The target was a VbhA domain-containing antitoxin protein from Hymenobacter, possibly a single domain of the full protein.

Target sequence: MSYSPQFNEEEQTPEQRWETVRWAICIGASDRAVPSQEMAQLQLRYVAGEIDQVQVHDELMRWYRPDIAPAADVRPLPPEQPGQVYPYAAEMAVLMEDMNNLPPYVPYTVIDETLPLPPL

The starting design was an 85-residue minibinder: DKFLVYYYGRLLLAEIKDDEERIEEVKEQIEKYLDKFEKDSPEYKEAMKAVKKGSKIQKEVVKYVKEYNLPPSTAVIFFMKGVNQ

Folding the sequences together gives this model.
Amino acid sequence: MSYSPQFNEEEQTPEQRWETVRWAICIGASDRAVPSQEMAQLQLRYVAGEIDQVQVHDELMRWYRPDIAPAADVRPLPPEQPGQVYPYAAEMAVLMEDMNNLPPYVPYTVIDETLPLPPL
Amino acid sequence: DKFLVYYYGRLLLAEIKDDEERIEEVKEQIEKYLDKFEKDSPEYKEAMKAVKKGSKIQKEVVKYVKEYNLPPSTAVIFFMKGVNQ
Repeated sequence: MSYSPQFNEEEQTPEQRWETVRWAICIGASDRAVPSQEMAQLQLRYVAGEIDQVQVHDELMRWYRPDIAPAADVRPLPPEQPGQVYPYAAEMAVLMEDMNNLPPYVPYTVIDETLPLPPL
Repeated sequence: DKFLVYYYGRLLLAEIKDDEERIEEVKEQIEKYLDKFEKDSPEYKEAMKAVKKGSKIQKEVVKYVKEYNLPPSTAVIFFMKGVNQ
């Protein structure tokens, strides 16, 4: 009922939130830690401003540690609406496809620090 | 500073896996990156602030992820949230 998502100065816009999520996915993918489709969808709701990262954390605890997770009525996620269009959903889909098709891990000793970080 | 964020994110992943060899490799990369700056420059001072913040957040996230047995991809997302504060 009464919880409103809360955002600090660095996450006030969908663009700022997307940049954070995009970087996190790229860093994780460099070591084969690619998020699930369910995690990606949850992060799109964060990017849209529908939920905050506290709510994302609560939901992850419910997925992975239901024994200690907050009750379902604590900061509940709003229901997803049919046909909801989330900002950056197309960009997320491309990013997830790219990350899942990366070549085998390359050791750090061959990484050229003058090159841009992995494409996003 | 984006390279420092990237390197501390990779250090986080190496620490979660307890991969000592990779931990040392990433620490060397951070040191080589910091060597680009003149020690008395404003750029070096800003980089050292980022190092302290990133190191603190990385340690807190590693402890949290191991305590709750969360996936590594989740850890990187929490790290980025902390760094951006």

The site on the target was largely helical. It offered nonpolar side chains such as W23, A24, I27, M39, L60 and M61, along with the acidic D31 and loop residues including A33 and R65. The binder met it mainly through helices 1 and 4, with help from helices 2 and 3.

All structures and outcomes here came from computation, with no affinity measured. Each design was made from, and compared with, the best one so far, called the template.

## Design 1: P71I

P71I was predicted to bind more weakly. The binder's P71, in the loop before helix 4, had rested against the target's Y64, and with isoleucine the model could not place the binder reliably. Proline restricts the backbone, so it may have held this loop in shape.

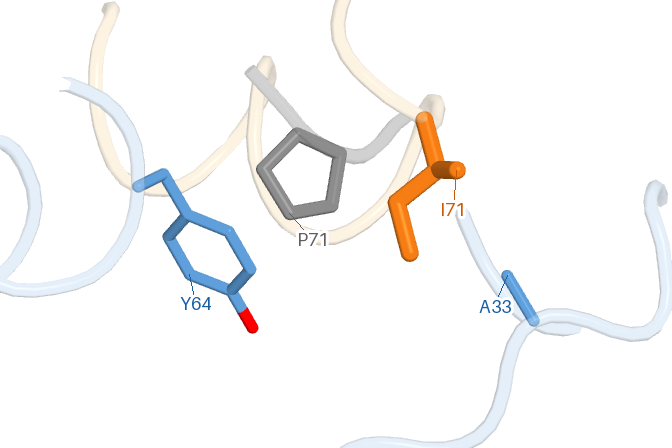
P71I near target A33 and Y64, with the old side chain gray, the new one orange and target residues blue. Only one of the repeated predictions is pictured each time, with dashes for its possible hydrogen bonds; the text goes by what most predictions agree on, which may be fewer bonds.

## Design 2: R22Q, E67G, V76L

R22Q, E67G and V76L together came out behind in the prediction. In the template, binder R22 formed a salt bridge with target D31, E67 grazed target R65, and V76 sat against target A24 and I27. No dependable complex emerged. Lost charge, a more flexible helix 3 or crowding by leucine could each have contributed.

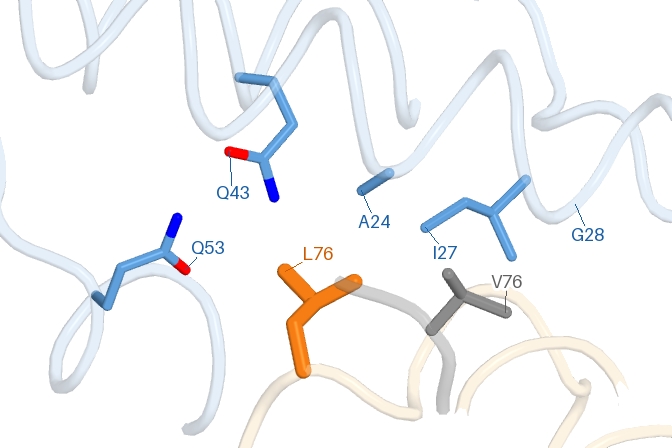
V76L laid onto the template's pose, among target A24, I27 and G28.

## Design 3: Y6R

Y6R performed about as well as the template in silico and was not kept. The helix 1 tyrosine had lain against target I27, S30 and L117, whereas arginine only brushed S30, L102 and P103. The binder settled differently, bringing its V5 and Y8 onto the target's W23 and I27, respectively, while losing its salt bridges to D31. These gains and losses may have cancelled.

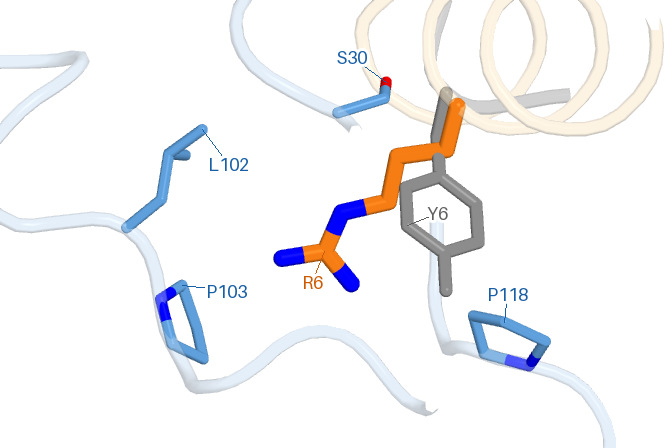
Y6R near target S30, L102 and P103, with the old binder laid onto the new pose.

## Design 4: F3Q

F3Q was predicted to bind more tightly and became the template. Near the start of helix 1, phenylalanine had touched target L117, while glutamine made only glancing contact with target D112. Binder Y6 traded target S30 for I111. The contacts did not clearly explain the gain, though a polar side chain may have suited this peripheral position.

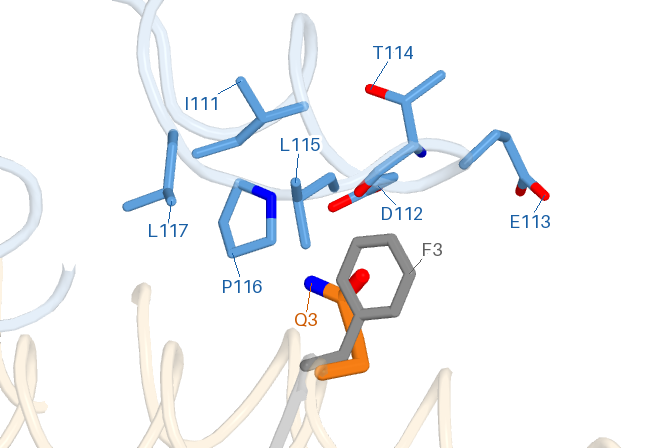
F3Q beside the target stretch from I111 to L117.

## Design 5: K2I, L13V, K17E

With K2I, L13V and K17E, the design was far less likely to bind, by the model, and had no reliable placement. These helix 1 residues had met target W23 (K2), I27 and D31 (L13), and D31 again (K17). Glutamate replaced a salt bridge partner with a like charge, a plausible cause that could not be separated from the other changes.

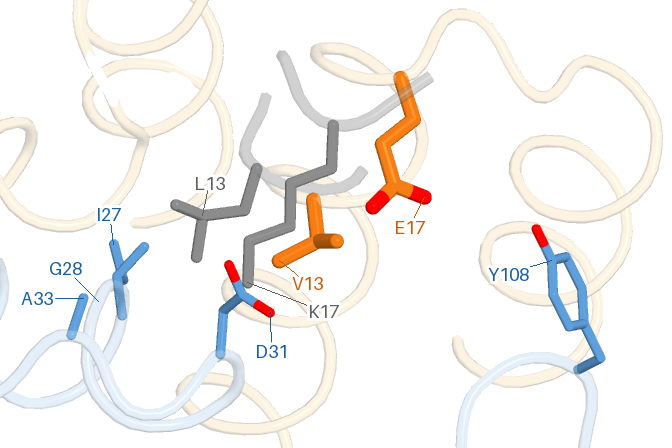
L13V and K17E near target I27, D31 and A33.

## Design 6: P71T

P71T underperformed in silico. Threonine still touched the target's Y64, but the binder moved, separating its T74 from target L60 and its M80 from target W23 in exchange for T20. Since isoleucine had also fallen behind here, proline probably mattered for loop geometry beyond its own contact.

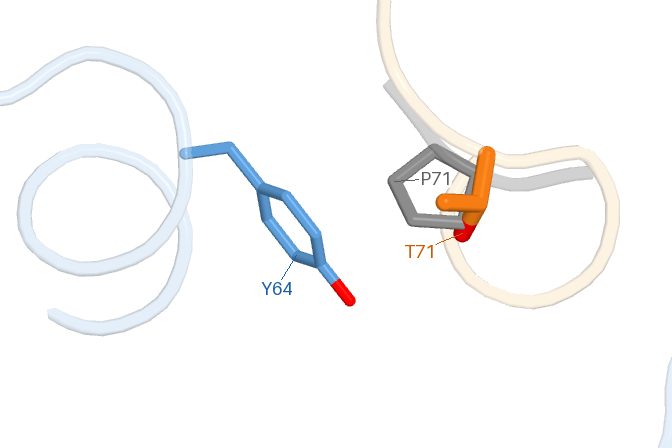
P71T beside the target's Y64.

## Design 7: R10D

R10D was predicted to bind much more weakly. The helix 1 arginine had reached target S30 and Y108, hydrogen-bonding to the latter, and without it the model found no convincing complex. Aspartate was probably too short to do the same, and it added negative charge near an acidic part of the target.

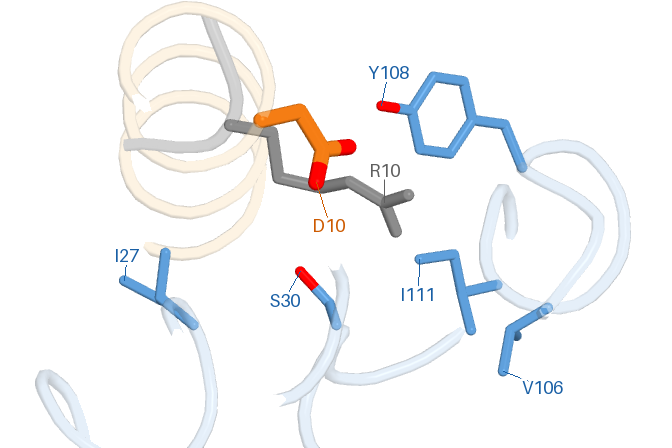
R10D laid onto the template's pose, near target S30 and Y108.

## Design 8: R22D

R22D came out far behind in the prediction, with the binder's position left uncertain. This helix 2 arginine had paired with target D31, so aspartate likely turned attraction into repulsion. The earlier setback involving R22Q was also consistent with a preference for positive charge here.

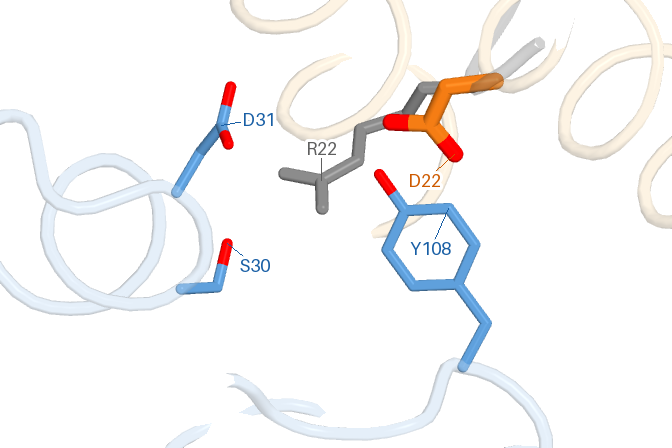
R22D laid onto the template's pose, near target S30, D31 and Y108.

## Design 9: G9N, E25D, F78E

The combination of G9N, E25D and F78E underperformed badly in silico and yielded no trustworthy pose. Binder G9 had lain close to target I27, E25 against target Y108, and F78 against target H57 and L60. Burying glutamate where an aromatic ring had covered leucine would be costly, although that change was never tested alone.

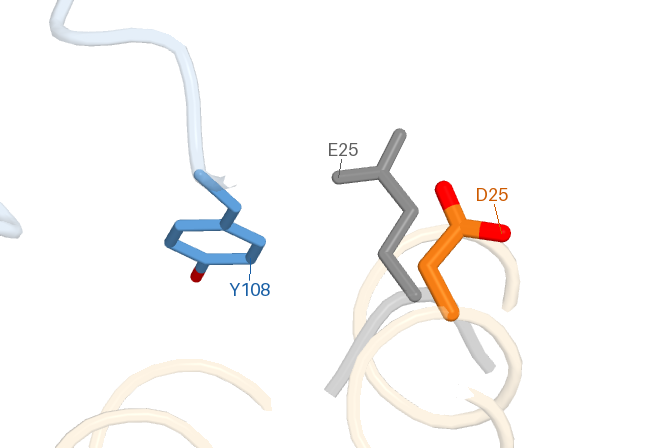
E25D laid onto the template's pose, beside target Y108.

## Design 10: Y64F

Y64F was predicted to bind much more tightly and was carried forward. The binder's helix 3 tyrosine had hydrogen-bonded to target H57, while phenylalanine, lacking the hydroxyl, settled against target M61. Helix 4 made new contacts, S73 with target M39, V76 with G28 and I77 with L60, though a few others were lost. A fully nonpolar ring seemed to suit this patch better than the hydrogen bond had.

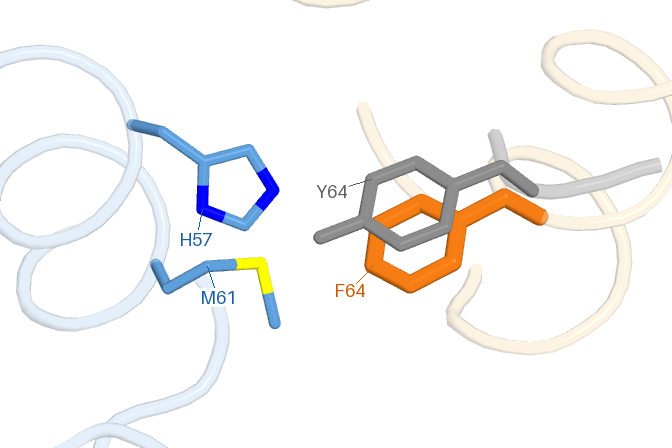
The binder's Y64F change beside target H57 and M61.

## Design 11: G9I

By the model, G9I was less likely to bind. Isoleucine pressed against target I27, which glycine had only skimmed, but binder L13 lost its own contact with I27. The added bulk in helix 1 may have displaced useful packing.

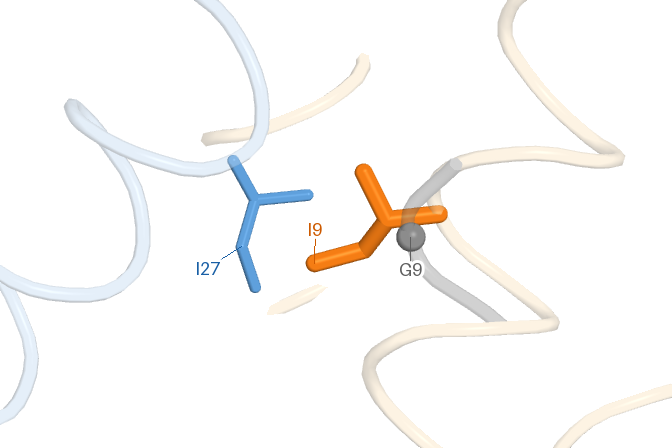
G9I next to target I27.

## Design 12: S73T

S73T came out far behind in the prediction. Near the start of helix 4, serine had touched target A33 and M39, whereas threonine touched A33 and V34. Further along, binder V76, I77 and K81 lost target G28, L60 and V54, respectively. In this template, the extra methyl group may have disturbed how the helix was seated.

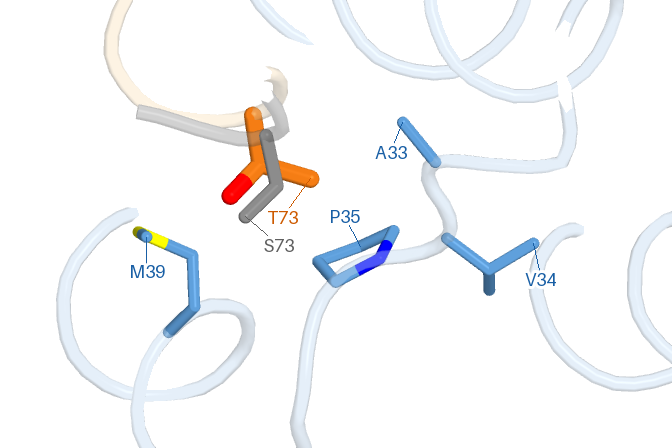
S73T among target A33, V34, P35 and M39.

## Design 13: Y68F

Predicted binding was much weaker with Y68F. The binder's helix 3 ring stayed against target R65 and I68, but the backbone hydrogen bond between this residue and R65 disappeared, as did binder K81's contact with target V54. New hydrogen bonds from binder R10 to target S30 did not compensate. Unlike at position 64, the hydroxyl appeared to be useful.

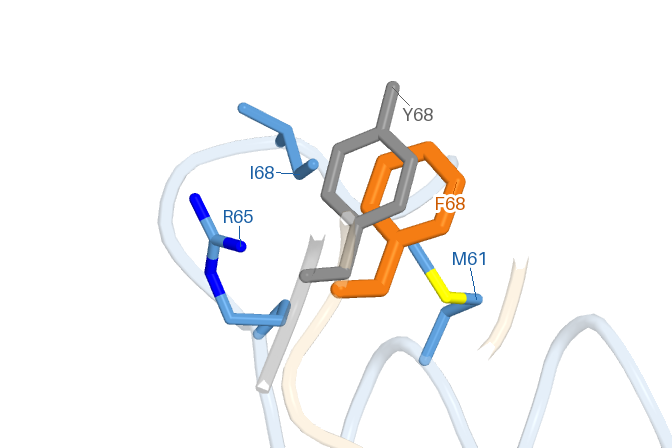
Y68F near target M61, R65 and I68.

## Design 14: Y6K, K17R, E25F

Y6K, K17R and E25F together left the design far less likely to bind, by the model, with no clear binding arrangement. Binder Y6 had covered target W23 and I27, K17 had bonded to target D31, and E25 had lightly touched target Y108 and T109. Arginine had been tolerated at position 6 in an earlier template, so the lost ring could not simply be blamed.

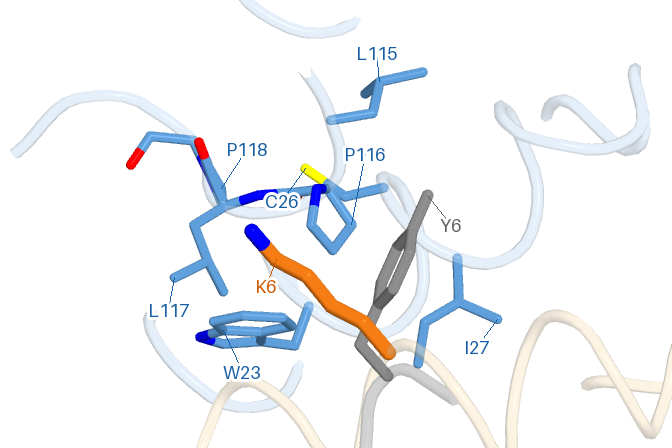
Y6K laid onto the template's pose, near target W23, C26 and I27.

## Design 15: Q3R, Q58M, S73T

The design with Q3R, Q58M and S73T outperformed the template in silico and replaced it. Binder R3 reached target L117, where glutamine had held no lasting contact, while position 58 stayed off the target before and after. T73 touched target A33 and V34 and this time kept M39. Binder P72 and F79 also gained target A33 and I27, respectively. Since S73T alone had fared so poorly, its effect seemed to depend on the accompanying changes, and none could take sole credit.

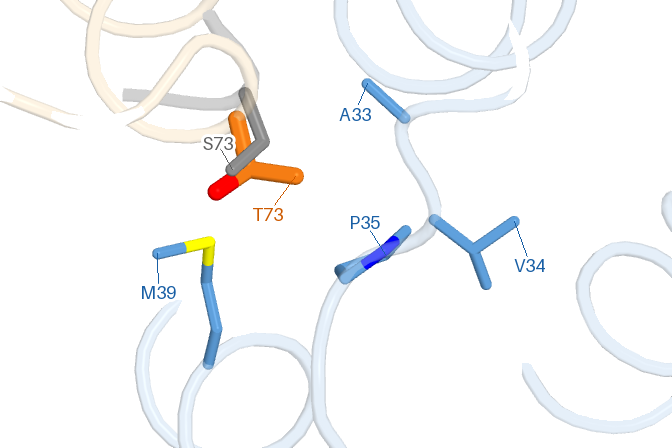
S73T, made alongside Q3R and Q58M, with target A33, V34, P35 and M39.

## Design 16: M80I

M80I was predicted to bind more weakly. The helix 4 methionine had stretched across target T20, W23 and A24, while isoleucine reached only A24 and I27. Binder F79 also lost target I27. The shorter, branched side chain probably could not follow the surface as flexible methionine had.

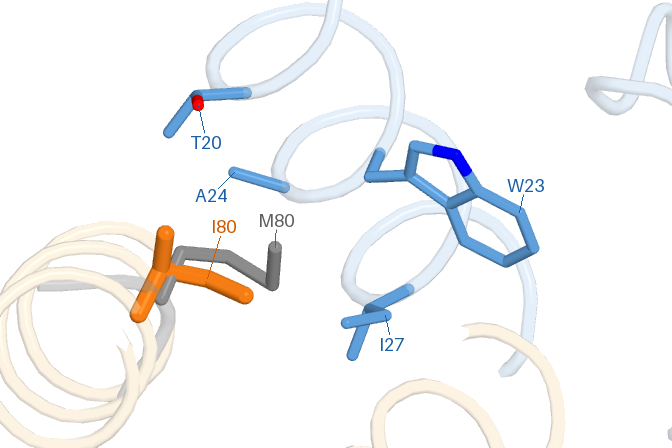
M80I against target T20, W23, A24 and I27.

## Design 17: K2W, K17S, K81V

In the prediction, K2W, K17S and K81V together fell far behind. Tryptophan kept the contact with target W23, but serine gave up the salt bridge to target D31, and valine retained target Q53 without V54. New contacts with target Y108 did not make up the difference. Either shortened side chain might have been costly, but their effects were not separated.

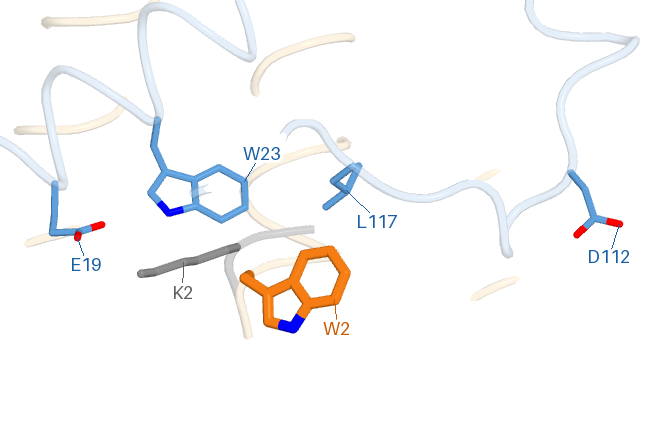
K2W near target E19, W23 and L117.

## Design 18: L13F

L13F underperformed by a wide margin in silico. Phenylalanine kept leucine's contacts with target I27 and D31 and added G28 and A33, but binder P72 and F79 lost A33 and I27, respectively. The larger helix 1 side chain apparently competed with helix 4 for the same surface.

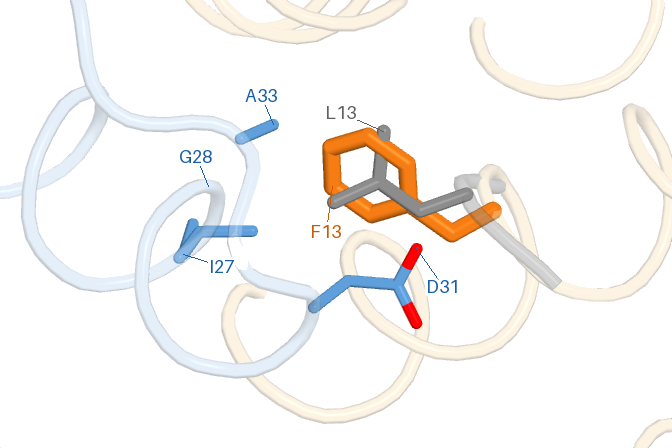
L13F among target I27, G28, D31 and A33.

## Design 19: K17Y

K17Y was predicted to bind far more weakly. Tyrosine lay against target D31 and hydrogen-bonded to its backbone, but could not replace lysine's salt bridge, and binder P72, F79 and N84 lost contacts. Every design that replaced K17 had fallen far behind, even one with arginine, so both charge and shape may have mattered, though only tyrosine was tested alone.

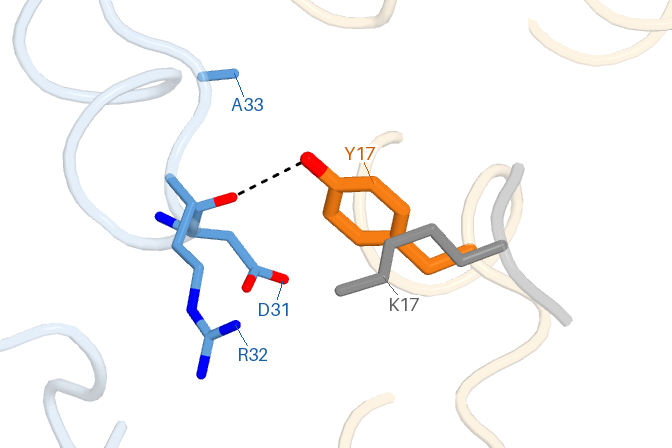
K17Y beside target D31, R32 and A33.

## The resulting binder

The best was design 15, which differed from the start by F3R, Q58M, Y64F and S73T. It came out far ahead of the starting design in the prediction, with a confidently modelled interface.

Final sequence: DKRLVYYYGRLLLAEIKDDEERIEEVKEQIEKYLDKFEKDSPEYKEAMKAVKKGSKIMKEVVKFVKEYNLPPTTAVIFFMKGVNQ

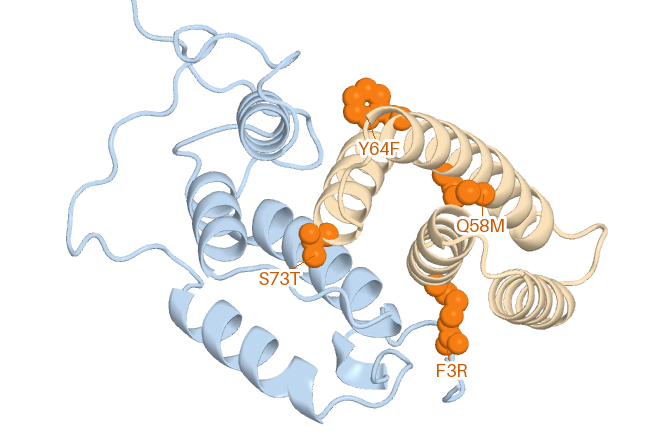
The whole final complex, with the target pale blue, the binder pale orange and side chains that differ from the start as orange spheres.

The predictions favored a closely fitted, mostly nonpolar helix 4. Binder V76 and F79 met target I27, I77 and F78 met target L60, and flexible M80 spanned target T20, W23 and A24. Nearby, the model preferred phenylalanine at binder position 64, against target H57 and M61, tyrosine at 68, by target R65, and proline at 71.

Around target S30 and D31, the predictions favored long, positive side chains in binder R10, K17 and R22, with glycine at 9 and leucine at 13 leaving room by target I27. Binder position 3 did well with polar side chains, and threonine at 73 came out ahead only together with R3 and M58.

The changes to avoid, by the model, were acidic residues near target D31, extra bulk at binder positions 9 and 13, branched replacements for P71 or M80, and removal of the Y68 hydroxyl. Added contacts were no help in the predictions when they came at the expense of the packing around them.